# Mutations across the binding loops of a nanobody against a WXG100 family protein

## The starting design

The target was a WXG100 family type VII secretion protein from Lachnospiraceae, possibly one domain of a longer sequence. Proteins of this family are typically small and helical.

Target sequence: MGGELNINYTDLLEKSDIAENYCADLRKNMGCLYDAVNKLNGGWESPSKEEFVKVFREDFKKLEMMAENMIKISGCIRYAIDAYQKTERQVSNFIDEM

The binder was a nanobody, a single antibody domain that usually meets its target through three loops, CDR1, CDR2 and CDR3. Residues are numbered sequentially along each chain shown, not by an antibody scheme.

Starting binder sequence: EVQLVESGGGLVQAGGSLRLSCAASGRTFSIYNMGWFRQAPGKERTFVARIISYSGTTYYADSVKGRFTISRDNAKNTVYLQMNSLKPEDTAIYYCAAKLSFEPDEPFDYWGQGTQVTVSS

A model of the two together, with the target as the first chain:
């Protein structure tokens, strides 16, 4: 504990930022796609549309789960780094007070 | 994750107006679909309004259409509920909520503590 302070947590924070940005872009496109499919569903009747909408909703739910997992992973990484940094500050402050 | 804190509740006369605010903490406010719910004493929590991330599309319960307006300011990490033409039946604890799912029937994942709105006759 506390021995490998500099190993890649700066790099991990950078990677986490990049992943969050990709996730935000993905979700922006997902929202646009969801809205477009809802408009199509409301204005067009076809047997092929019913199957398309069914498959779309199933696949969209999978995509939502992937995006949510990416966000959770990024959050976990940030939480771990923050906790590690807080512990380092506490140890440093204790040593300084000796 | 996201933490939500409501404010702006209070006592107001029927016909009056009130603006609720919901301050969100966390890095990714802009990706969340946001909503307002309310719970009157002794009743179940009910949907009031929802605003979709990025598109800004809004949805309202029939009982508040034309009177309430949901909006969001991503720069301030804040969601608002402008309530006009208030009626005594609007009396409730109002909750801010957030979710990632775009599906209207999927439950909201994160909730605030609520703010009391009381509309007197």
């Amino acid at each position: 504990m506390g021995g490998e302070l500099n190993i890649n947590y700066t790099d991990l924070l950078e990677k986490s930022d990049i992943a969050e940005n990709y996730c935000a872009d993905l979700r922006k496109n997902m929202g646009c796609l969801y809205d477009a499919v809802n408009k199509l569903n409301g204005g067009w009747e076809s047997p092929s549309k019913e199957e398309f909408v069914k498959v779309f909703r199933e696949d969209f739910k999978k995509l939502e789960m992937m995006a949510e997992n990416m966000i959770k992973i990024s959050g976990c990484i940030r939480y771990a780094i923050d906790a590690y940094q807080k512990t380092e500050r506490q140890v440093s402050n204790f040593i300084d007070e000796m | 994750e996201v933490q939500l804190v409501e404010s702006g509740g209070g006592l107001v006369q029927a016909g009056g107006s009130l603006r609720l605010s919901c301050a969100a903490s966390g890095r990714t406010f802009s990706i969340y679909n946001m909503g307002w719910f309310r719970q009157a004493p002794g009743k179940e929590r009910t949907f009031v309004a929802r605003i979709i991330s990025y598109s800004g599309t809004t949805y309202y319960a029939d009982s508040v259409k034309g009177r309430f307006t949901i909006s969001r300011d991503n720069a301030k990490n804040t969601v608002y509920l402008q309530m006009n033409s208030l009626k005594p039946e609007d009396t409730a604890i109002y909750y801010c909520a957030a979710k990632l799912s775009f599906e209207p029937d999927e439950p909201f994942d994160y909730w605030g503590q609520g703010t009391q709105v009381t509309v007197s006759s």

Every structure and every outcome described here was computed; nothing was measured at the bench. The starting design had no dependable predicted placement on the target, so none of its contacts could be named. Its loops nonetheless offered varied chemistry: Ile31 in CDR1, Tyr54 in CDR2, and in CDR3 the greasy Leu100 and Phe102 beside the acidic Glu103 and Glu106. Each mutant below was compared with the incumbent, the best design up to that point.

## Tyr54Leu + Phe102Ile

The mutant Tyr54Leu + Phe102Ile was less likely to bind, by the model, than the starting design, which stayed the incumbent. The mutations replaced an aromatic residue in CDR2 and another in CDR3 with aliphatic ones. Neither design was placed with confidence, so contacts could not explain the result. The loss of two aromatic rings may have contributed, but the pair was not separated.

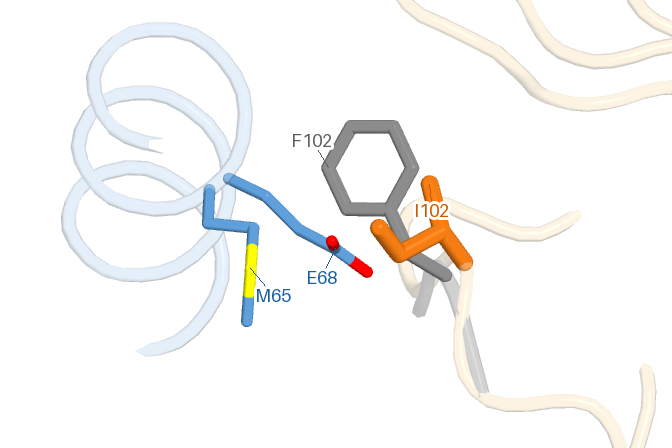
Phe102Ile near target residues Met65 and Glu68, with the old binder laid onto the new pose; the old side chain is gray, the new one orange and the target's residues blue. Dashes in these pictures mark polar contacts in a single prediction; the discussion ignores those that don't recur across predictions.

## Tyr54Arg

Alone in CDR2, Tyr54Arg was predicted to be deleterious, and the starting design was kept. The mutation exchanged an aromatic ring with a polar hydroxyl for a long, positively charged chain. Because the pose remained uncertain before and after, the cause could not be read from contacts; the change in charge is one possibility.

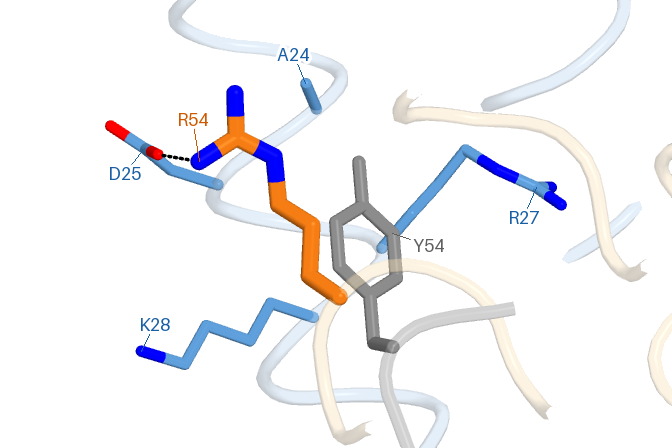
Tyr54Arg near target residues Ala24, Asp25, Arg27 and Lys28.

## Tyr54Phe + Leu100Lys

The mutant Tyr54Phe + Leu100Lys was also less likely to bind, by the model, and the incumbent did not change. Tyr54Phe kept the ring in CDR2 but removed its hydroxyl, while Leu100Lys put a positive charge where CDR3 had carried a greasy side chain. Either change could have been responsible, and no reliable contacts were available to decide between them.

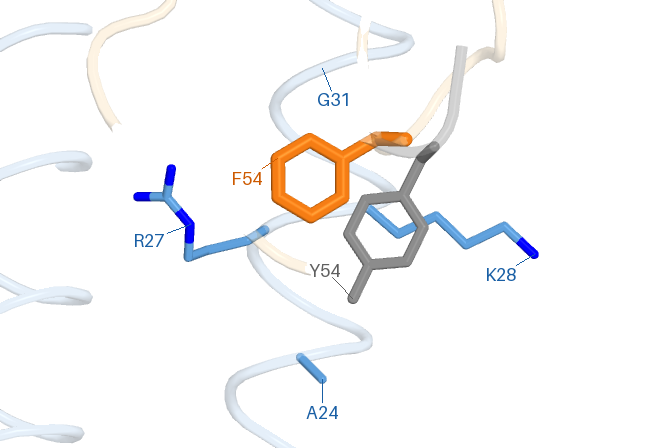
Tyr54Phe near target residues Ala24, Arg27, Lys28 and Gly31.

## Tyr54Asn + Phe102Leu

Tyr54Asn + Phe102Leu was predicted to be deleterious against the same starting design, which was retained. Asparagine is smaller than tyrosine and has no ring; leucine is greasy like phenylalanine but not aromatic. The outcome was consistent with a need for aromatic side chains, although the uncertain poses left that as an inference about the pair.

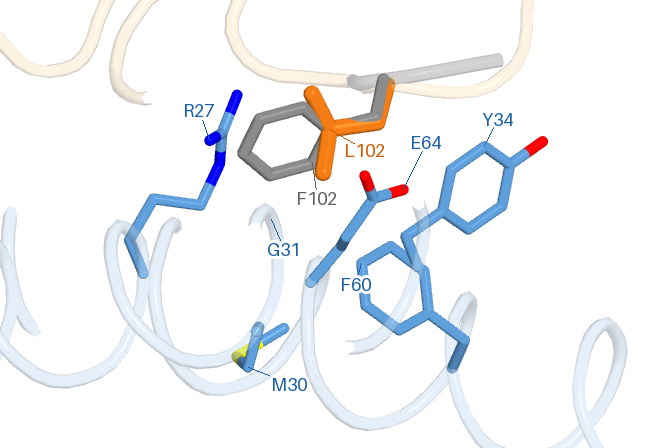
Phe102Leu near target residues Arg27, Met30, Gly31, Tyr34, Phe60 and Glu64.

## Phe102Leu + Glu103Ser

With both mutations in CDR3, Phe102Leu + Glu103Ser was less likely to bind, by the model, and was set aside. One mutation removed a ring and the other a negative charge. Again no trustworthy placement existed on either side of the comparison, so the loss could not be assigned to one residue.

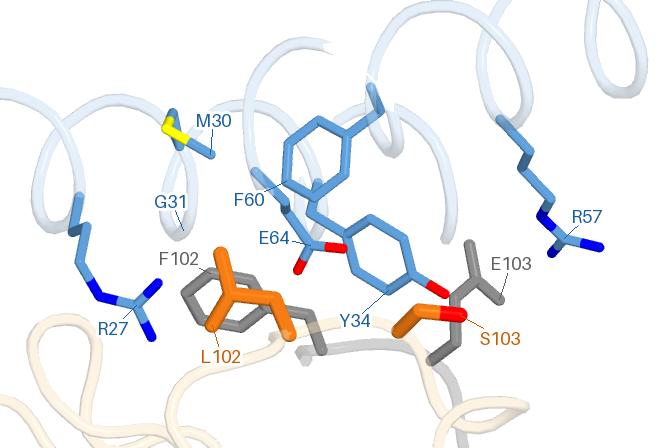
Phe102Leu + Glu103Ser near target residues Arg27, Met30, Gly31, Tyr34, Arg57, Phe60 and Glu64.

## Thr28Leu + Glu106Asp

The mutant Thr28Leu + Glu106Asp was predicted to be beneficial and became the incumbent. It also gave the first contacts that could be described. In CDR1, Leu28 rested against the target's Glu20 and Ile71; in CDR3, Asp106 formed a salt bridge with the target's Lys61. A greasy side chain beside Ile71 and an acid opposite a lysine are both sensible pairings. Glutamate carries the same charge as aspartate, however, and the starting contacts were unknown, so the gain belonged to the pair.

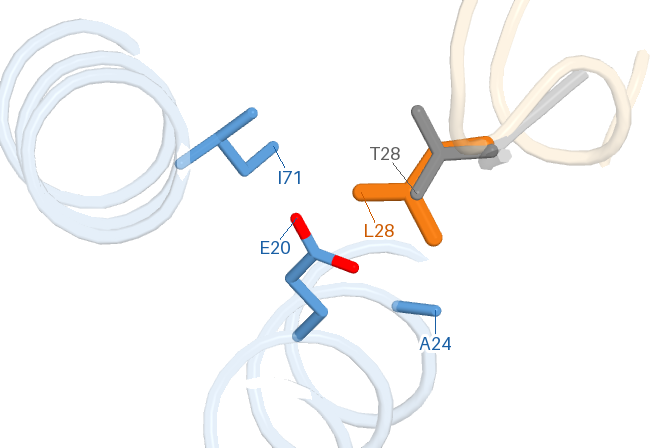
Thr28Leu near target residues Glu20, Ala24 and Ile71.

## Phe102Leu

Phe102Leu, now tested alone and on the new incumbent, was far less likely to bind, by the model, and was not carried forward. In the incumbent, Phe102 was packed among the target's Arg27, Met30, Gly31, Tyr34, Phe60 and Glu64, a larger set of neighbors than any other mutated position had. With leucine the confident placement disappeared. The likely reason is that leucine, though greasy, lacks the flat aromatic ring that filled this site.

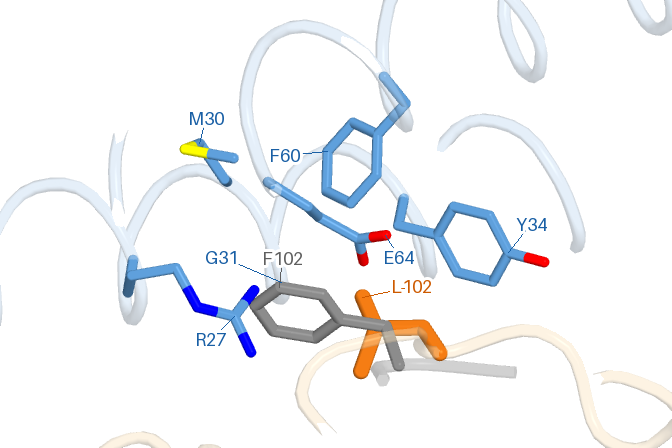
Phe102Leu near target residues Arg27, Met30, Gly31, Tyr34, Phe60 and Glu64.

## Leu28Thr + Glu103Arg

The mutant Leu28Thr + Glu103Arg was predicted to be strongly deleterious, so the incumbent remained. Leu28Thr restored the original CDR1 residue, giving up the contacts with the target's Glu20 and Ile71. Glu103 had formed a salt bridge with the target's Arg57 and had both packed against and hydrogen-bonded to its Tyr34. The mutant had no reliable pose. Placing arginine opposite Arg57 would be expected to replace attraction with repulsion, but the share due to each mutation was not isolated.

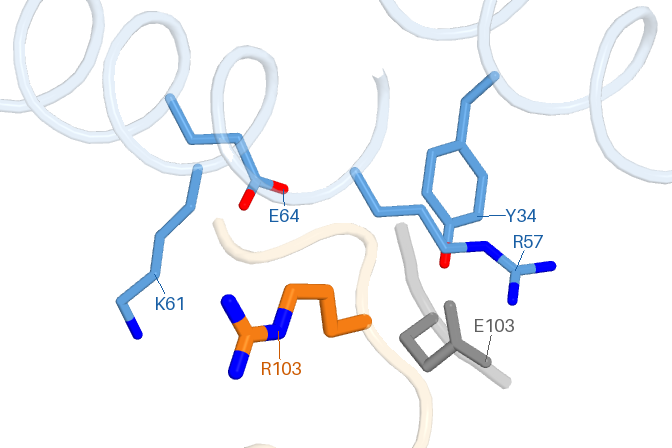
Glu103Arg near target residues Tyr34, Arg57, Lys61 and Glu64.

## Tyr54Arg on the Leu28 and Asp106 background

Repeated on the incumbent, Tyr54Arg was far less likely to bind, by the model, and was dropped. Tyr54 had lain against the target's Lys28, Gly31 and Asp35, with a hydrogen bond to Asp35. The arginine mutant lost its dependable placement. A plausible reason is that a positive charge was unwelcome beside Lys28, even with the acidic Asp35 nearby.

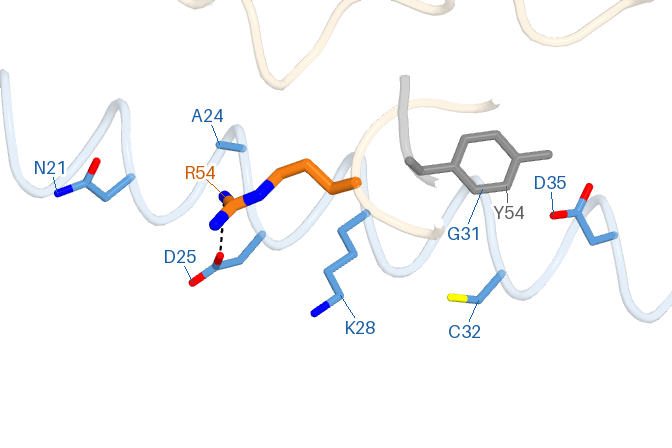
Tyr54Arg near target residues Asn21, Ala24, Asp25, Lys28, Gly31, Cys32 and Asp35.

## Ile31Val + Asn33Asp

In CDR1, Ile31Val + Asn33Asp was predicted to be neutral, and the incumbent was kept. Ile31 had packed against the target's Ala24, Arg27 and Ile71. Val31 kept the first two, lost Ile71, and gained a hydrogen bond from its backbone to Arg27. Asn33 had no lasting contact with the target, and Asp33 made only a glancing one with Arg27. Elsewhere, the binder's Leu100 came to rest on Ile71. The small change in greasy bulk may explain why so little shifted.

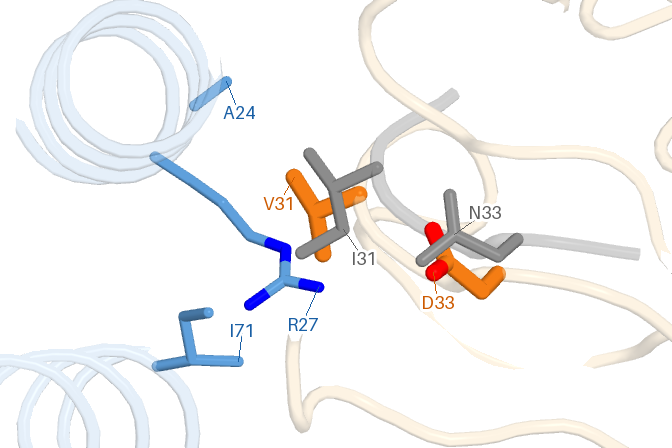
Ile31Val + Asn33Asp near target residues Ala24, Arg27 and Ile71.

## Ile31Gln

Ile31Gln was predicted to be deleterious, and the incumbent held its place. Gln31 still lay against the target's Ala24 and hydrogen-bonded to Arg27 through both its backbone and its side chain, but it no longer packed against Arg27 or Ile71. Around it, Leu100 gained contact with Ile71, Tyr54 lost Gly31, and Asp106 came near the like-charged Glu64. The likely reason is that a polar side chain suited this partly greasy patch poorly, and the new hydrogen bonds did not make up for it.

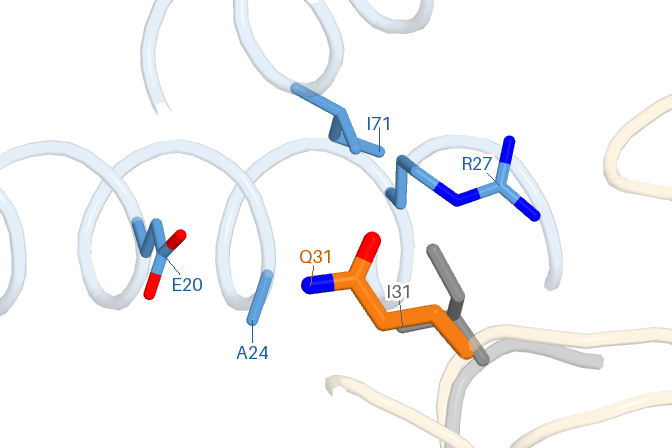
Ile31Gln near target residues Glu20, Ala24, Arg27 and Ile71.

## Tyr54Trp + Phe102Ser

The mutant Tyr54Trp + Phe102Ser was less likely to bind, by the model, and the incumbent stayed. Trp54 remained well engaged: it packed against the target's Arg27, Gly31 and Asp35, and its side chain hydrogen-bonded to Asp35 and to the backbone of Gly31. Ser102, by contrast, gave up all of phenylalanine's packing and kept only hydrogen bonds to Glu64. The missing ring at 102 was the likelier weakness, though the two mutations were not tested apart.

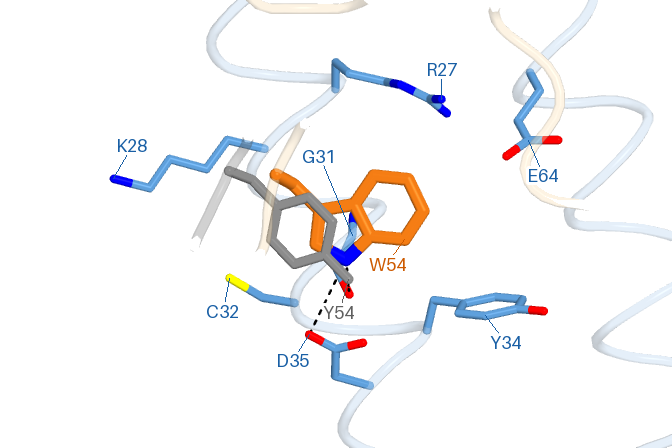
Tyr54Trp + Phe102Ser near target residues Arg27, Lys28, Gly31, Cys32, Tyr34, Asp35 and Glu64.

## Leu100Tyr + Ser101Gly

In CDR3, Leu100Tyr + Ser101Gly was predicted to be beneficial and became the new incumbent. Leu100 had packed against the target's Arg27 and Glu68. Tyr100 kept both, added Glu64, Ala67 and Ile71, and preserved the backbone hydrogen bond to Arg27. Residue 101 made only slight contact before and after. Nearby, the binder's Tyr32 gained a hydrogen bond to Glu68, and Asn33 and Ser53 each gained one to Arg27, while Tyr54 lost Lys28. Tyrosine's larger, aromatic side chain probably helped, but the contribution of glycine was not isolated.

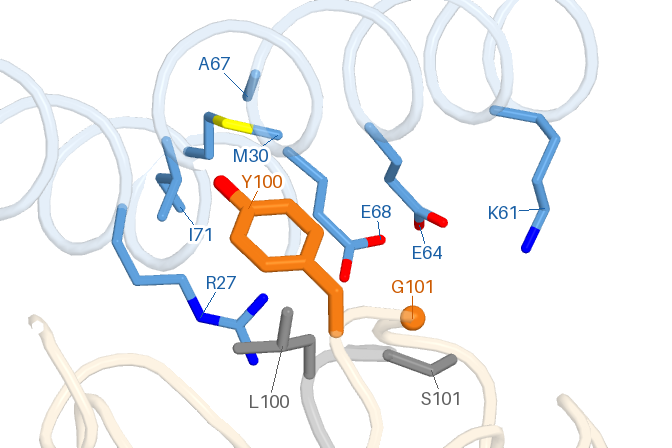
Leu100Tyr + Ser101Gly near target residues Arg27, Met30, Lys61, Glu64, Ala67, Glu68 and Ile71.

## Ile31Val

Tested alone on this background, Ile31Val was more likely to bind, by the model, and was carried forward as the incumbent. The contacts did not readily explain the gain. Val31 kept its packing and backbone hydrogen bond with the target's Arg27 but lost Ala24 and Ile71, while the binder's Leu28 gained contact with Cys23. Valine's smaller bulk may have fitted better beside Tyr100, but that is only a guess.

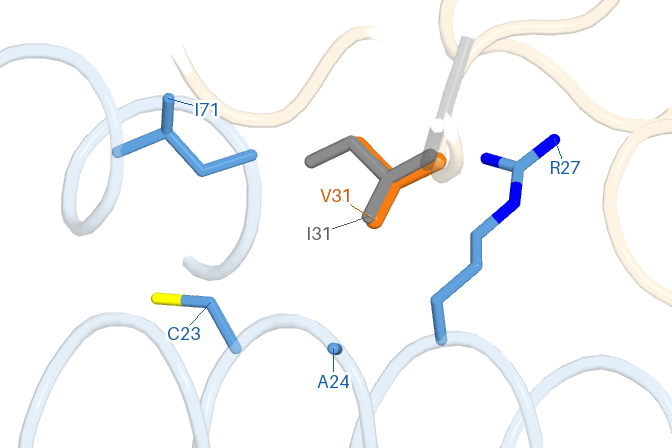
Ile31Val near target residues Cys23, Ala24, Arg27 and Ile71.

## Tyr100Asn + Asp106Tyr

The mutant Tyr100Asn + Asp106Tyr was predicted to be strongly deleterious, and the incumbent was retained. Tyr100 had packed against the target's Arg27, Glu64, Ala67, Glu68 and Ile71, while Asp106 had paired with Lys61 despite lying near Glu64. No reliable pose survived. The loss of a broad aromatic contact and of an acid facing a lysine fits the result, without showing which mattered more.

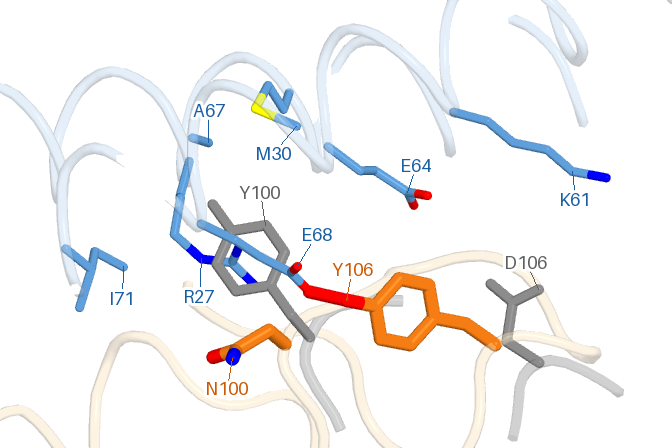
Tyr100Asn + Asp106Tyr near target residues Arg27, Met30, Lys61, Glu64, Ala67, Glu68 and Ile71.

## Lys99Asn + Phe102Tyr

Lys99Asn + Phe102Tyr was less likely to bind, by the model, and was not adopted. Tyr102 kept every packing neighbor of Phe102 and hydrogen-bonded through its side chain to Arg27, including that residue's backbone, but the backbone hydrogen bond from position 102 to Glu64 was lost. Lys99 had made no lasting contact; Asn99 touched Arg27 only lightly, and Val31 gained Ile71. These contacts did not clearly account for the decline, and the two mutations remained entangled.

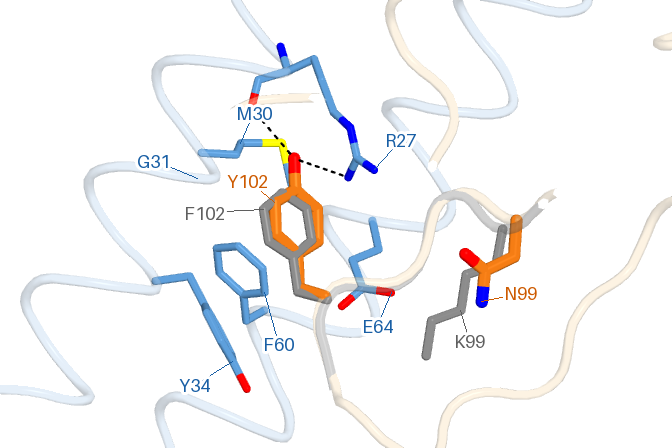
Phe102Tyr + Lys99Asn near target residues Arg27, Met30, Gly31, Tyr34, Phe60 and Glu64.

## The best design

The best design was therefore the incumbent carrying Thr28Leu, Ile31Val, Leu100Tyr, Ser101Gly and Glu106Asp. By the model it was far more likely to bind than the starting design, with moderate confidence in its predicted interface.

Best binder sequence: EVQLVESGGGLVQAGGSLRLSCAASGRLFSVYNMGWFRQAPGKERTFVARIISYSGTTYYADSVKGRFTISRDNAKNTVYLQMNSLKPEDTAIYYCAAKYGFEPDDPFDYWGQGTQVTVSS

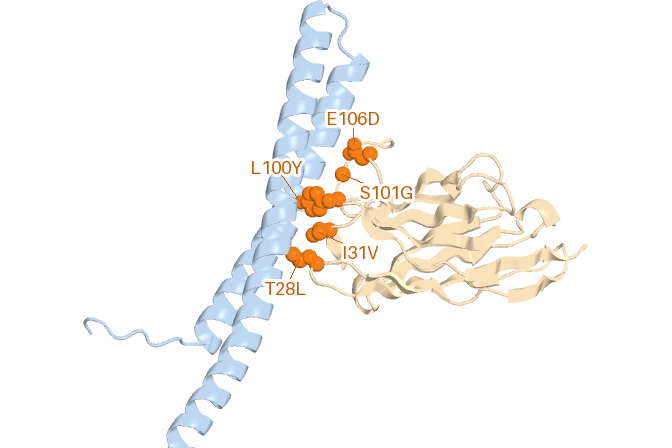
The whole complex of the best design, with the target in pale blue, the binder in pale orange and the side chains that differ from the start as orange spheres.

## What this target wants from a binder

The predicted site lay on helices of the target, where greasy and aromatic residues sat among many charged ones. CDR3 carried much of the interface. At 102 the predictions favored phenylalanine: leucine alone was strongly disfavored, and isoleucine, serine and tyrosine each appeared only in weaker pairs. At 100 they favored tyrosine, introduced with Gly101; lysine and asparagine appeared only in losing pairs.

In CDR2, tyrosine was the best residue tried at 54. Arginine failed alone on two backgrounds, while leucine, phenylalanine, asparagine and tryptophan were tried only in combinations that lost. In CDR1, position 31 favored a compact aliphatic side chain over polar glutamine, and valine surpassed isoleucine once Tyr100 and Gly101 were present. Leucine at 28 looked suitable beside Ile71, although its benefit was never separated from that of Asp106.

Charge also appeared to matter. The predictions favored keeping acids at 103, facing the target's Arg57, and at 106, facing Lys61, though the replacements at both positions were tested only alongside other mutations. The changes to avoid were those that removed the ring at 102, placed arginine at 54 or put a polar side chain at 31; a positive charge at 103 also looked unwise.